# Fitting a nanobody to Frog virus 3 protein 088R

How do you grip a surface where greasy side chains sit right beside charged ones? A binder has to cover the former without leaving the latter cut off from water and short of partners. That is the problem at this largely helical site on the putative FAD-linked sulfhydryl oxidase 088R from Frog virus 3.

Target sequence: MHGCNCNRVSGHLSAVRSSGLENGPFGPSGFGPSMWFTMHSGAAERAIRGGYLTENEKAAWESWLRNLWVCIPCESCRRHYMGIVNAVDFGSVNTGDKVFRLTVDIHNMVNARLNKPHVTLQKAICIYGLDTKLGPASTITFRANTSTFN

Starting nanobody: EVQLLESGGGLVQPGGSLRLSCAASGFTFDDYVMSWVRQAPGKGPEWVSGIGFSGFLKYYADSVKGRFTISRDNSKNTLYLQMNSLRAEDTAVYYCARLVFSGGGYTIDYRGQGTLVTVSS

Computed backbone of the complex, before any changes:
Amino acid sequence: MHGCNCNRVSGHLSAVRSSGLENGPFGPSGFGPSMWFTMHSGAAERAIRGGYLTENEKAAWESWLRNLWVCIPCESCRRHYMGIVNAVDFGSVNTGDKVFRLTVDIHNMVNARLNKPHVTLQKAICIYGLDTKLGPASTITFRANTSTFN
Amino acid sequence: EVQLLESGGGLVQPGGSLRLSCAASGFTFDDYVMSWVRQAPGKGPEWVSGIGFSGFLKYYADSVKGRFTISRDNSKNTLYLQMNSLRAEDTAVYYCARLVFSGGGYTIDYRGQGTLVTVSS
Repeated sequence: MHGCNCNRVSGHLSAVRSSGLENGPFGPSGFGPSMWFTMHSGAAERAIRGGYLTENEKAAWESWLRNLWVCIPCESCRRHYMGIVNAVDFGSVNTGDKVFRLTVDIHNMVNARLNKPHVTLQKAICIYGLDTKLGPASTITFRANTSTFN
Repeated sequence: EVQLLESGGGLVQPGGSLRLSCAASGFTFDDYVMSWVRQAPGKGPEWVSGIGFSGFLKYYADSVKGRFTISRDNSKNTLYLQMNSLRAEDTAVYYCARLVFSGGGYTIDYRGQGTLVTVSS
């Protein structure tokens, strides 16, 4: 049986600007992919390090996610995002795996609103490299094509 | 075939507590927002609570906020509602519901048969 085999295309610096830029950086297809990539890659790396979040880390993740709306340049997008994070039980988010899962849940709530496909947790794990036996914690294989979850 | 089976209803005195369960089958439970809806005798349905895909996002109607707690266990395909500080106005049939995003909001596409909660002295 093959495990998750995510074929990769080399990323490059300008790929995030493609189709989203016909409406400029202020539409969800403009700013969104970079925001999601930052959120998911940070959470995935923390999940790989394992263990419980420290109290400082819990506070930082909560503060950052609750206030990310200031970086969302679309008003209806901003209002929707604020509604999502206001519903989060951050007290239960005490490991890196849970942070990653939370970021996937937030993304799927937004995808539902935008009529974009739901991405299962297992597929998100595959995209961000959490499903493989990586070498020592110093290595994460970057998956260049995150367009299947942007 | 989607199946949602509620249990845990019963007769309880004001101020009491109950825990409702909903066993789900016939679909990938983890991929759906789930909800509790109730219908009091002679009244229309009232949304009570909702919960996101992994259980981190929780939503409550103002009438139950602080008294009810929604949760889910995706490894057991089960949705829960912990109801504390029950009042006579909480008397209703409680339904487990699966939600889909349609028409600009979440709507019910399946619900169970319901479980009766009666709050009375």

All structures and binding outcomes here are computed predictions, not measurements. Residues are numbered sequentially along each chain, not by an antibody scheme. Each round swaps nanobody residues in the running best, initially the starting design.

## Round 1: S54→N/Y59→R

Problem: In the binder's CDR2 loop, S54 hydrogen-bonds to target D105, and Y59 rests against target A87 and M109. Is binding preserved after S54→N/Y59→R?

Solution: No, predicted binding falls sharply, with no reliable pose. Asparagine may fit poorly beside D105, or arginine may bring unwelcome charge to a nonpolar patch.

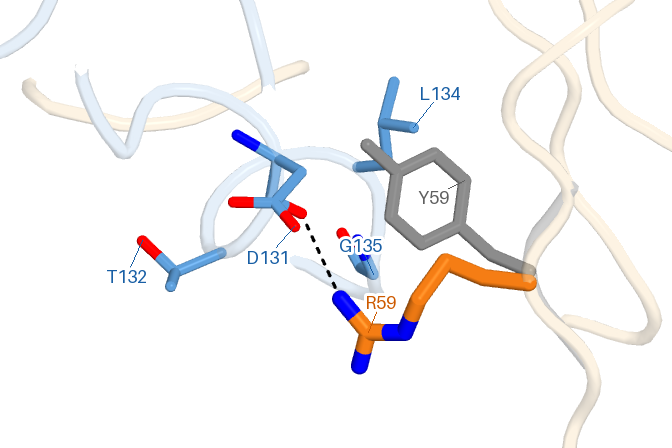
Y59→R near target D131, T132 and L134, with the old binder overlaid on the new pose (old side chain gray, new orange, target blue). Each close-up shows one of several predicted models, with close polar atoms joined by dashes; a bond that most other predictions lack is treated as absent in the text.

## Round 2: D31→Y/F56→E/Y106→M

Problem: CDR1's D31 hydrogen-bonds to target H118, and CDR3's Y106 touches target M109. F56 lies against target V93, K98, R101 and L102, pairing backbones with D89. Tighter or looser after D31→Y/F56→E/Y106→M?

Solution: Much looser, the model predicts, and it cannot place the binder. Burying glutamate where a ring sat is plausibly costly, though any of these swaps could contribute.

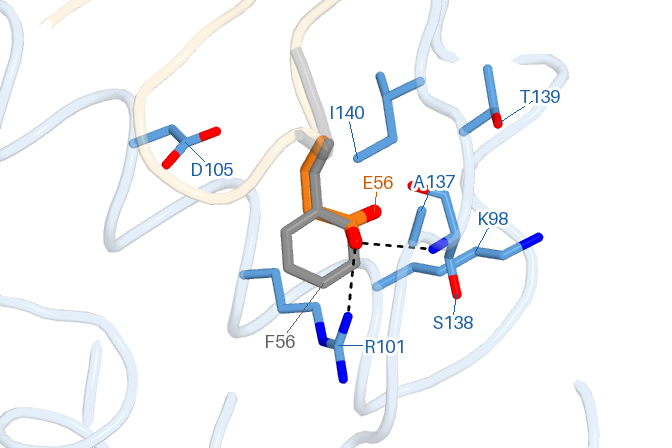
F56→E near target K98, R101 and I140, with the old binder overlaid on the new pose.

## Round 3: F56→V/T107→H

Problem: F56 covers the target patch around V93 and L102, while CDR3's T107 makes no consistent contact. Keep, cut or indifferent on F56→V/T107→H?

Solution: Cut; modelled binding is far worse and the pose uncertain. Valine is still hydrophobic, which suggests that size or shape matters at 56, although H107 could also disturb its own loop.

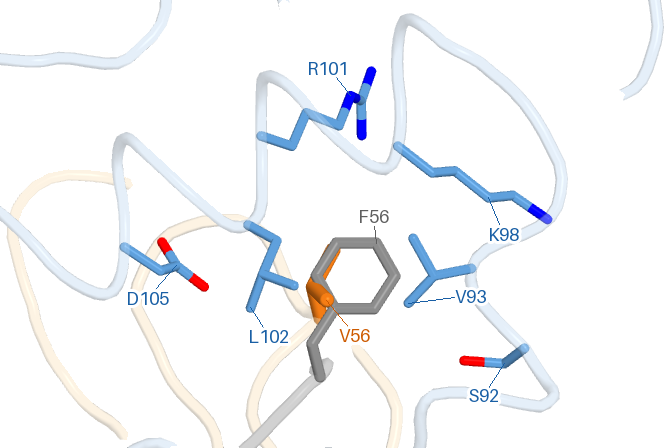
F56→V with target V93, K98, R101 and L102.

## Round 4: D31→H/L57→H

Problem: D31 bonds to target H118, and CDR2's L57 nestles against target I84, V88 and M109. Does binding survive D31→H/L57→H?

Solution: No, it is predicted to drop steeply, and no convincing complex emerges. Polar histidine probably suits leucine's greasy surroundings poorly, and the H118 bond may also suffer.

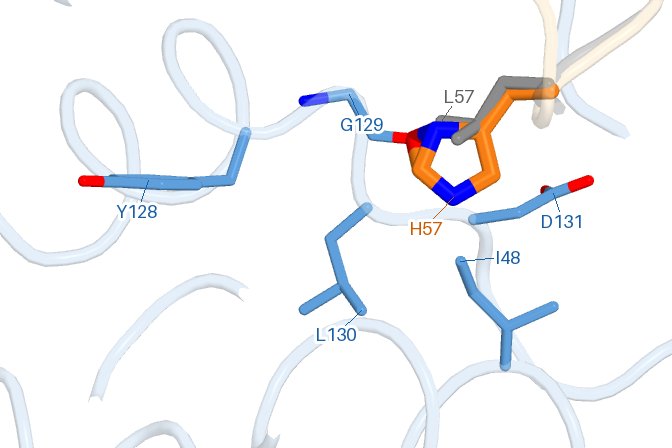
L57→H near target I48, Y128 and L130, with the old binder overlaid on the new pose.

## Round 5: F53→K/K58→Y

Problem: In CDR2, F53 contacts target D105, N108, M109 and H118. K58 pairs backbones with target A87 and forms a salt bridge with D89. Does F53→K/K58→Y tighten or loosen binding?

Solution: It loosens computed binding greatly, leaving no dependable pose. Tyrosine cannot keep the salt bridge, and lysine at 53 may be costly to bury.

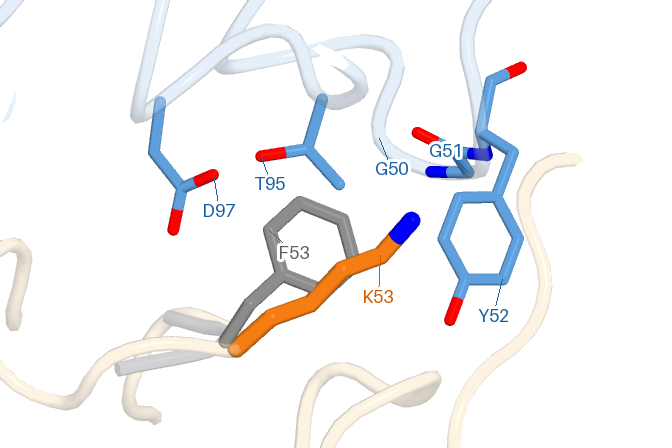
F53→K near target Y52, T95 and D97, with the old binder overlaid on the new pose.

## Round 6: V33→Y/F53→H/S54→Y

Problem: CDR1's V33 grazes target M109, while F53 and S54 both meet target D105. What is the call on V33→Y/F53→H/S54→Y?

Solution: Cut; expected binding is far weaker and the placement unresolved. The bulky tyrosines may crowd the interface, and serine's short hydroxyl link to D105 is gone.

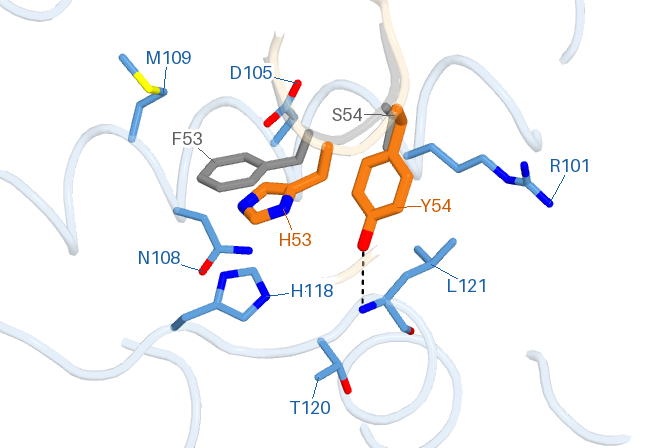
F53→H/S54→Y with target D105, N108, M109 and H118.

## Round 7: F53→G/L57→I

Problem: F53 spans target D105, N108, M109 and H118, and L57 meets target I84, V88 and M109. Is binding preserved with F53→G/L57→I?

Solution: Preserved and improved in the prediction, making this the running best. G53 only brushes D105, but I57 touches target I84, A87, L102, D105, I106 and M109. Isoleucine branches closer to the backbone than leucine and may fit this helical surface better, though neither swap is tested alone.

Elsewhere, D31 gains target T120 but loses its H118 hydrogen bond, F56 gains target S92, and Y106 eases off target M109.

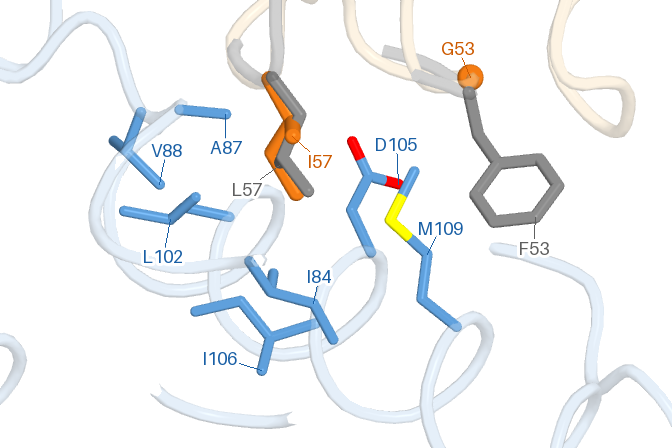
F53→G/L57→I with target I84, A87, L102, D105, I106 and M109.

## Round 8: G53→Y/I57→V/F101→M

Problem: G53 skims target D105, I57 reaches target L102 and I106, and CDR3's F101 leans on target A112 and R113. Tighter or looser after G53→Y/I57→V/F101→M?

Solution: Much tighter, as modelled, and all three carry forward. Y53 recovers F53's contacts, V57 keeps only target I84, A87 and M109, and M101 retains F101's partners. D31 regains its H118 bond, while the contacts with target T120 and S92 disappear. The restored ring could help, or flexible methionine could fit better than phenylalanine.

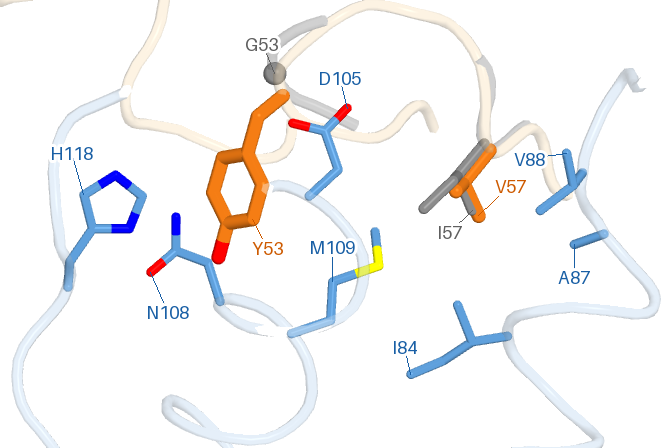
G53→Y/I57→V with target I84, A87, D105, N108, M109 and H118.

## Round 9: F56→T/Y59→I

Problem: F56 still covers target V93, K98, R101 and L102, and Y59 touches target A87. Keep or cut F56→T/Y59→I?

Solution: Cut; predicted binding worsens greatly, without a trustworthy pose. Replacing both rings with smaller, branched side chains probably leaves nonpolar surface uncovered.

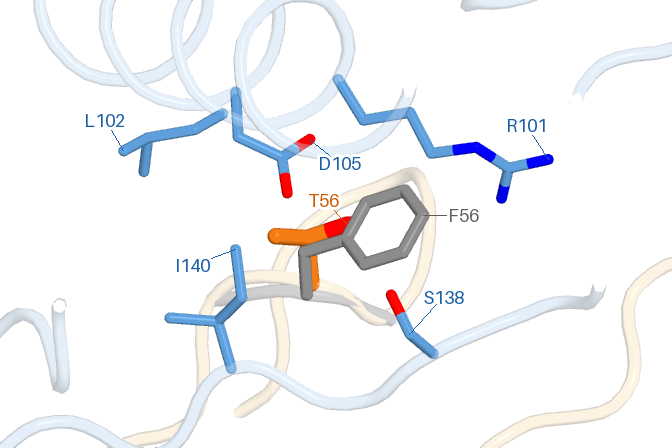
F56→T near target R101, L102 and I140, with the old binder overlaid on the new pose.

## Round 10: Y53→S/S54→K/Y106→E

Problem: Y53 covers target D105, N108, M109 and H118. S54 bonds to D105, and Y106 grazes M109. Does binding hold after Y53→S/S54→K/Y106→E?

Solution: No, computed binding is far lower and the geometry uncertain. Lysine complements D105 in charge but may be too long to replace serine, and the other swaps could add to the loss.

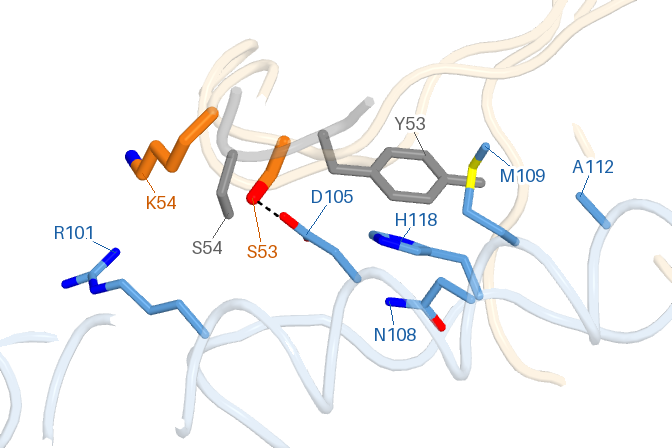
Y53→S/S54→K with target D105, N108, M109 and H118.

## Round 11: K58→V/Y59→I

Problem: K58 forms its salt bridge with target D89, and both K58 and Y59 contact target A87. Tighter or looser with K58→V/Y59→I?

Solution: Far looser, by prediction. V58 keeps the backbone bond to A87 but loses the salt bridge, I59 scarcely reaches A87, and V57 loses target I84. Backbone pairing apparently cannot make up for the missing charge and packing.

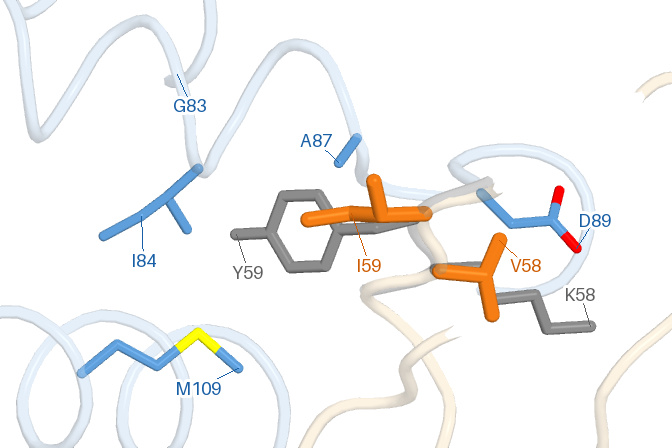
K58→V/Y59→I with target I84, A87, D89 and M109.

## Round 12: Y53→G/V57→I

Problem: Y53 lies across target D105, N108, M109 and H118, and V57 meets target I84, A87 and M109. Keep, cut or indifferent on Y53→G/V57→I?

Solution: Keep; modelled binding improves slightly, giving a new running best. G53 hardly meets the target, while I57 trades I84 for target L102, D105 and I106, perhaps offsetting the lost ring. D31 now bonds to H118 through its own backbone instead, touches target T120 and bonds to the backbone of target L121. F56 loses target R101.

This design differs from round 7's only by F101→M, so methionine accounts for the large predicted gain between them.

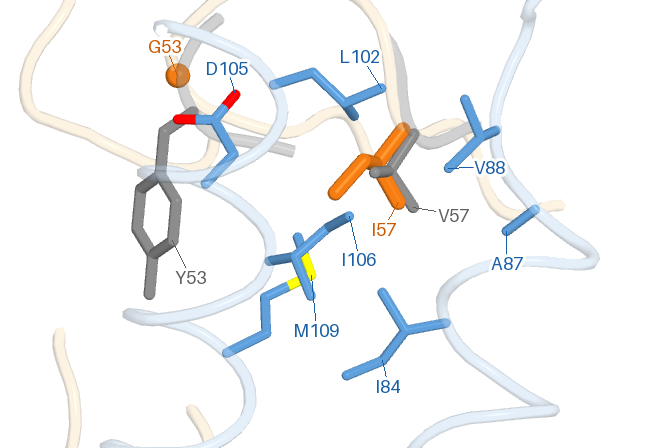
Y53→G/V57→I with target A87, L102, D105, I106 and M109.

## Round 13: F56→I/G104→S

Problem: F56 now contacts target S92, V93, K98 and L102, and the backbone of CDR3's G104 bonds to target N115. Is binding preserved after F56→I/G104→S?

Solution: No, it is predicted to be much reduced, with no settled pose. Isoleucine may be a poor substitute for a flat ring, or serine may restrict a loop shape that glycine allows.

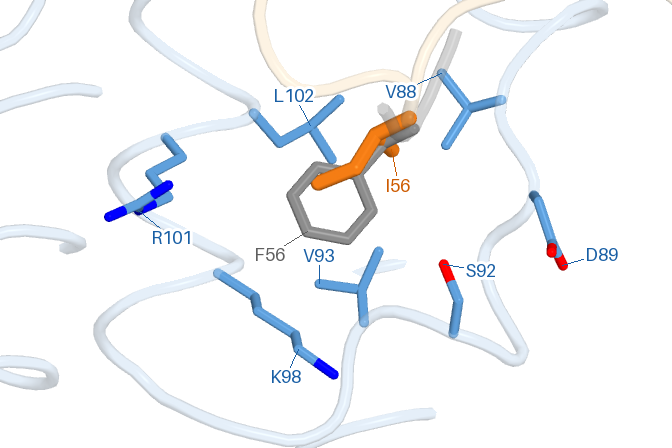
F56→I with target S92, V93, K98 and L102.

## Round 14: F56→V/I57→L/Y106→F

Problem: F56 and I57 cover adjoining patches that meet at target L102, and Y106 touches target A112. Tighter or looser after F56→V/I57→L/Y106→F?

Solution: Much looser in the model, which finds no clear docking position. Valine at 56, shared with round 3, is the likeliest cause, though leucine may also give up isoleucine's fit.

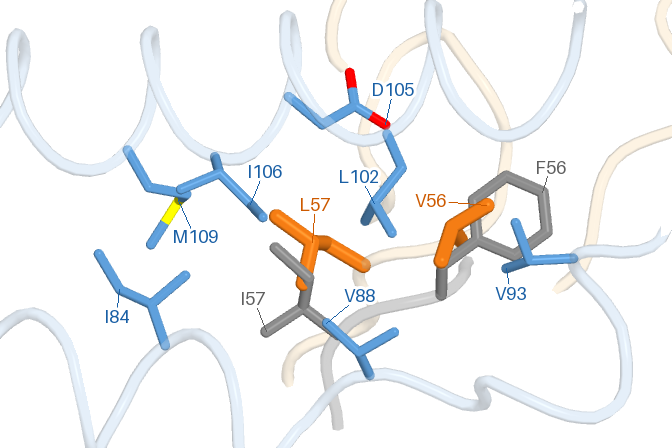
F56→V/I57→L with target V93, L102, I106 and M109.

## Round 15: F56→A/K58→M

Problem: F56 sits against target V93 and L102, with K58 pairing its charge with target D89. What is the call on F56→A/K58→M?

Solution: Cut; expected binding is far worse, and no credible pose remains. Alanine removes the ring and methionine the charge, and both losses probably matter.

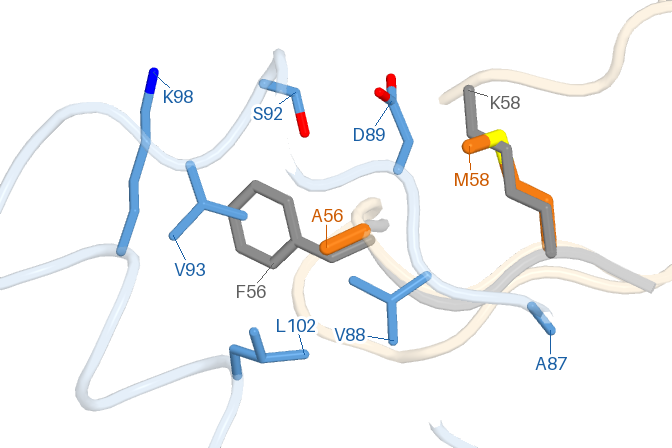
F56→A/K58→M with target A87, D89, V93 and L102.

## The overall best: F53→G/L57→I/F101→M

Round 12's design ranks highest, with a confidently modelled interface and far better predicted binding than the start.

Final sequence: EVQLLESGGGLVQPGGSLRLSCAASGFTFDDYVMSWVRQAPGKGPEWVSGIGGSGFIKYYADSVKGRFTISRDNSKNTLYLQMNSLRAEDTAVYYCARLVMSGGGYTIDYRGQGTLVTVSS

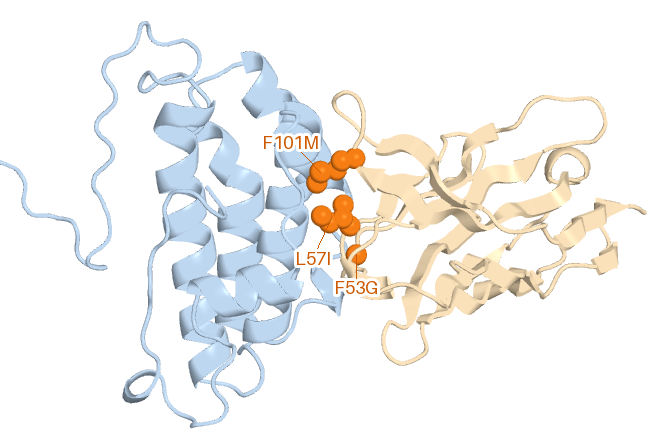
The final complex, with the target pale blue, the binder pale orange and F53→G/L57→I/F101→M marked by orange spheres.

## What this target wants

The predictions favor an interface carried by CDR2. That means a small hydrogen-bonding serine at 54 for target D105, a phenylalanine at 56 over target V93 and L102, and a positive lysine at 58 for target D89. They also favor a branched hydrophobe, isoleucine or valine, at 57 and tyrosine at 59, both near target A87 and M109. Position 53 has more freedom: glycine paired with I57 does slightly better than tyrosine paired with V57.

Outside CDR2, methionine at 101 is the one individually isolated gain. In the final model it touches target N108, A112, P117 and H118, perhaps helped by its flexibility. Binder D31 and G104 add hydrogen bonds around target H118 and N115.

The predictions discourage shrinking or charging F56, enlarging S54, putting a polar residue at 57, neutralizing K58 and replacing Y59. Each of those swaps came with others, so the individual warnings are inferences, with the most repeated evidence pointing to keeping the ring at 56.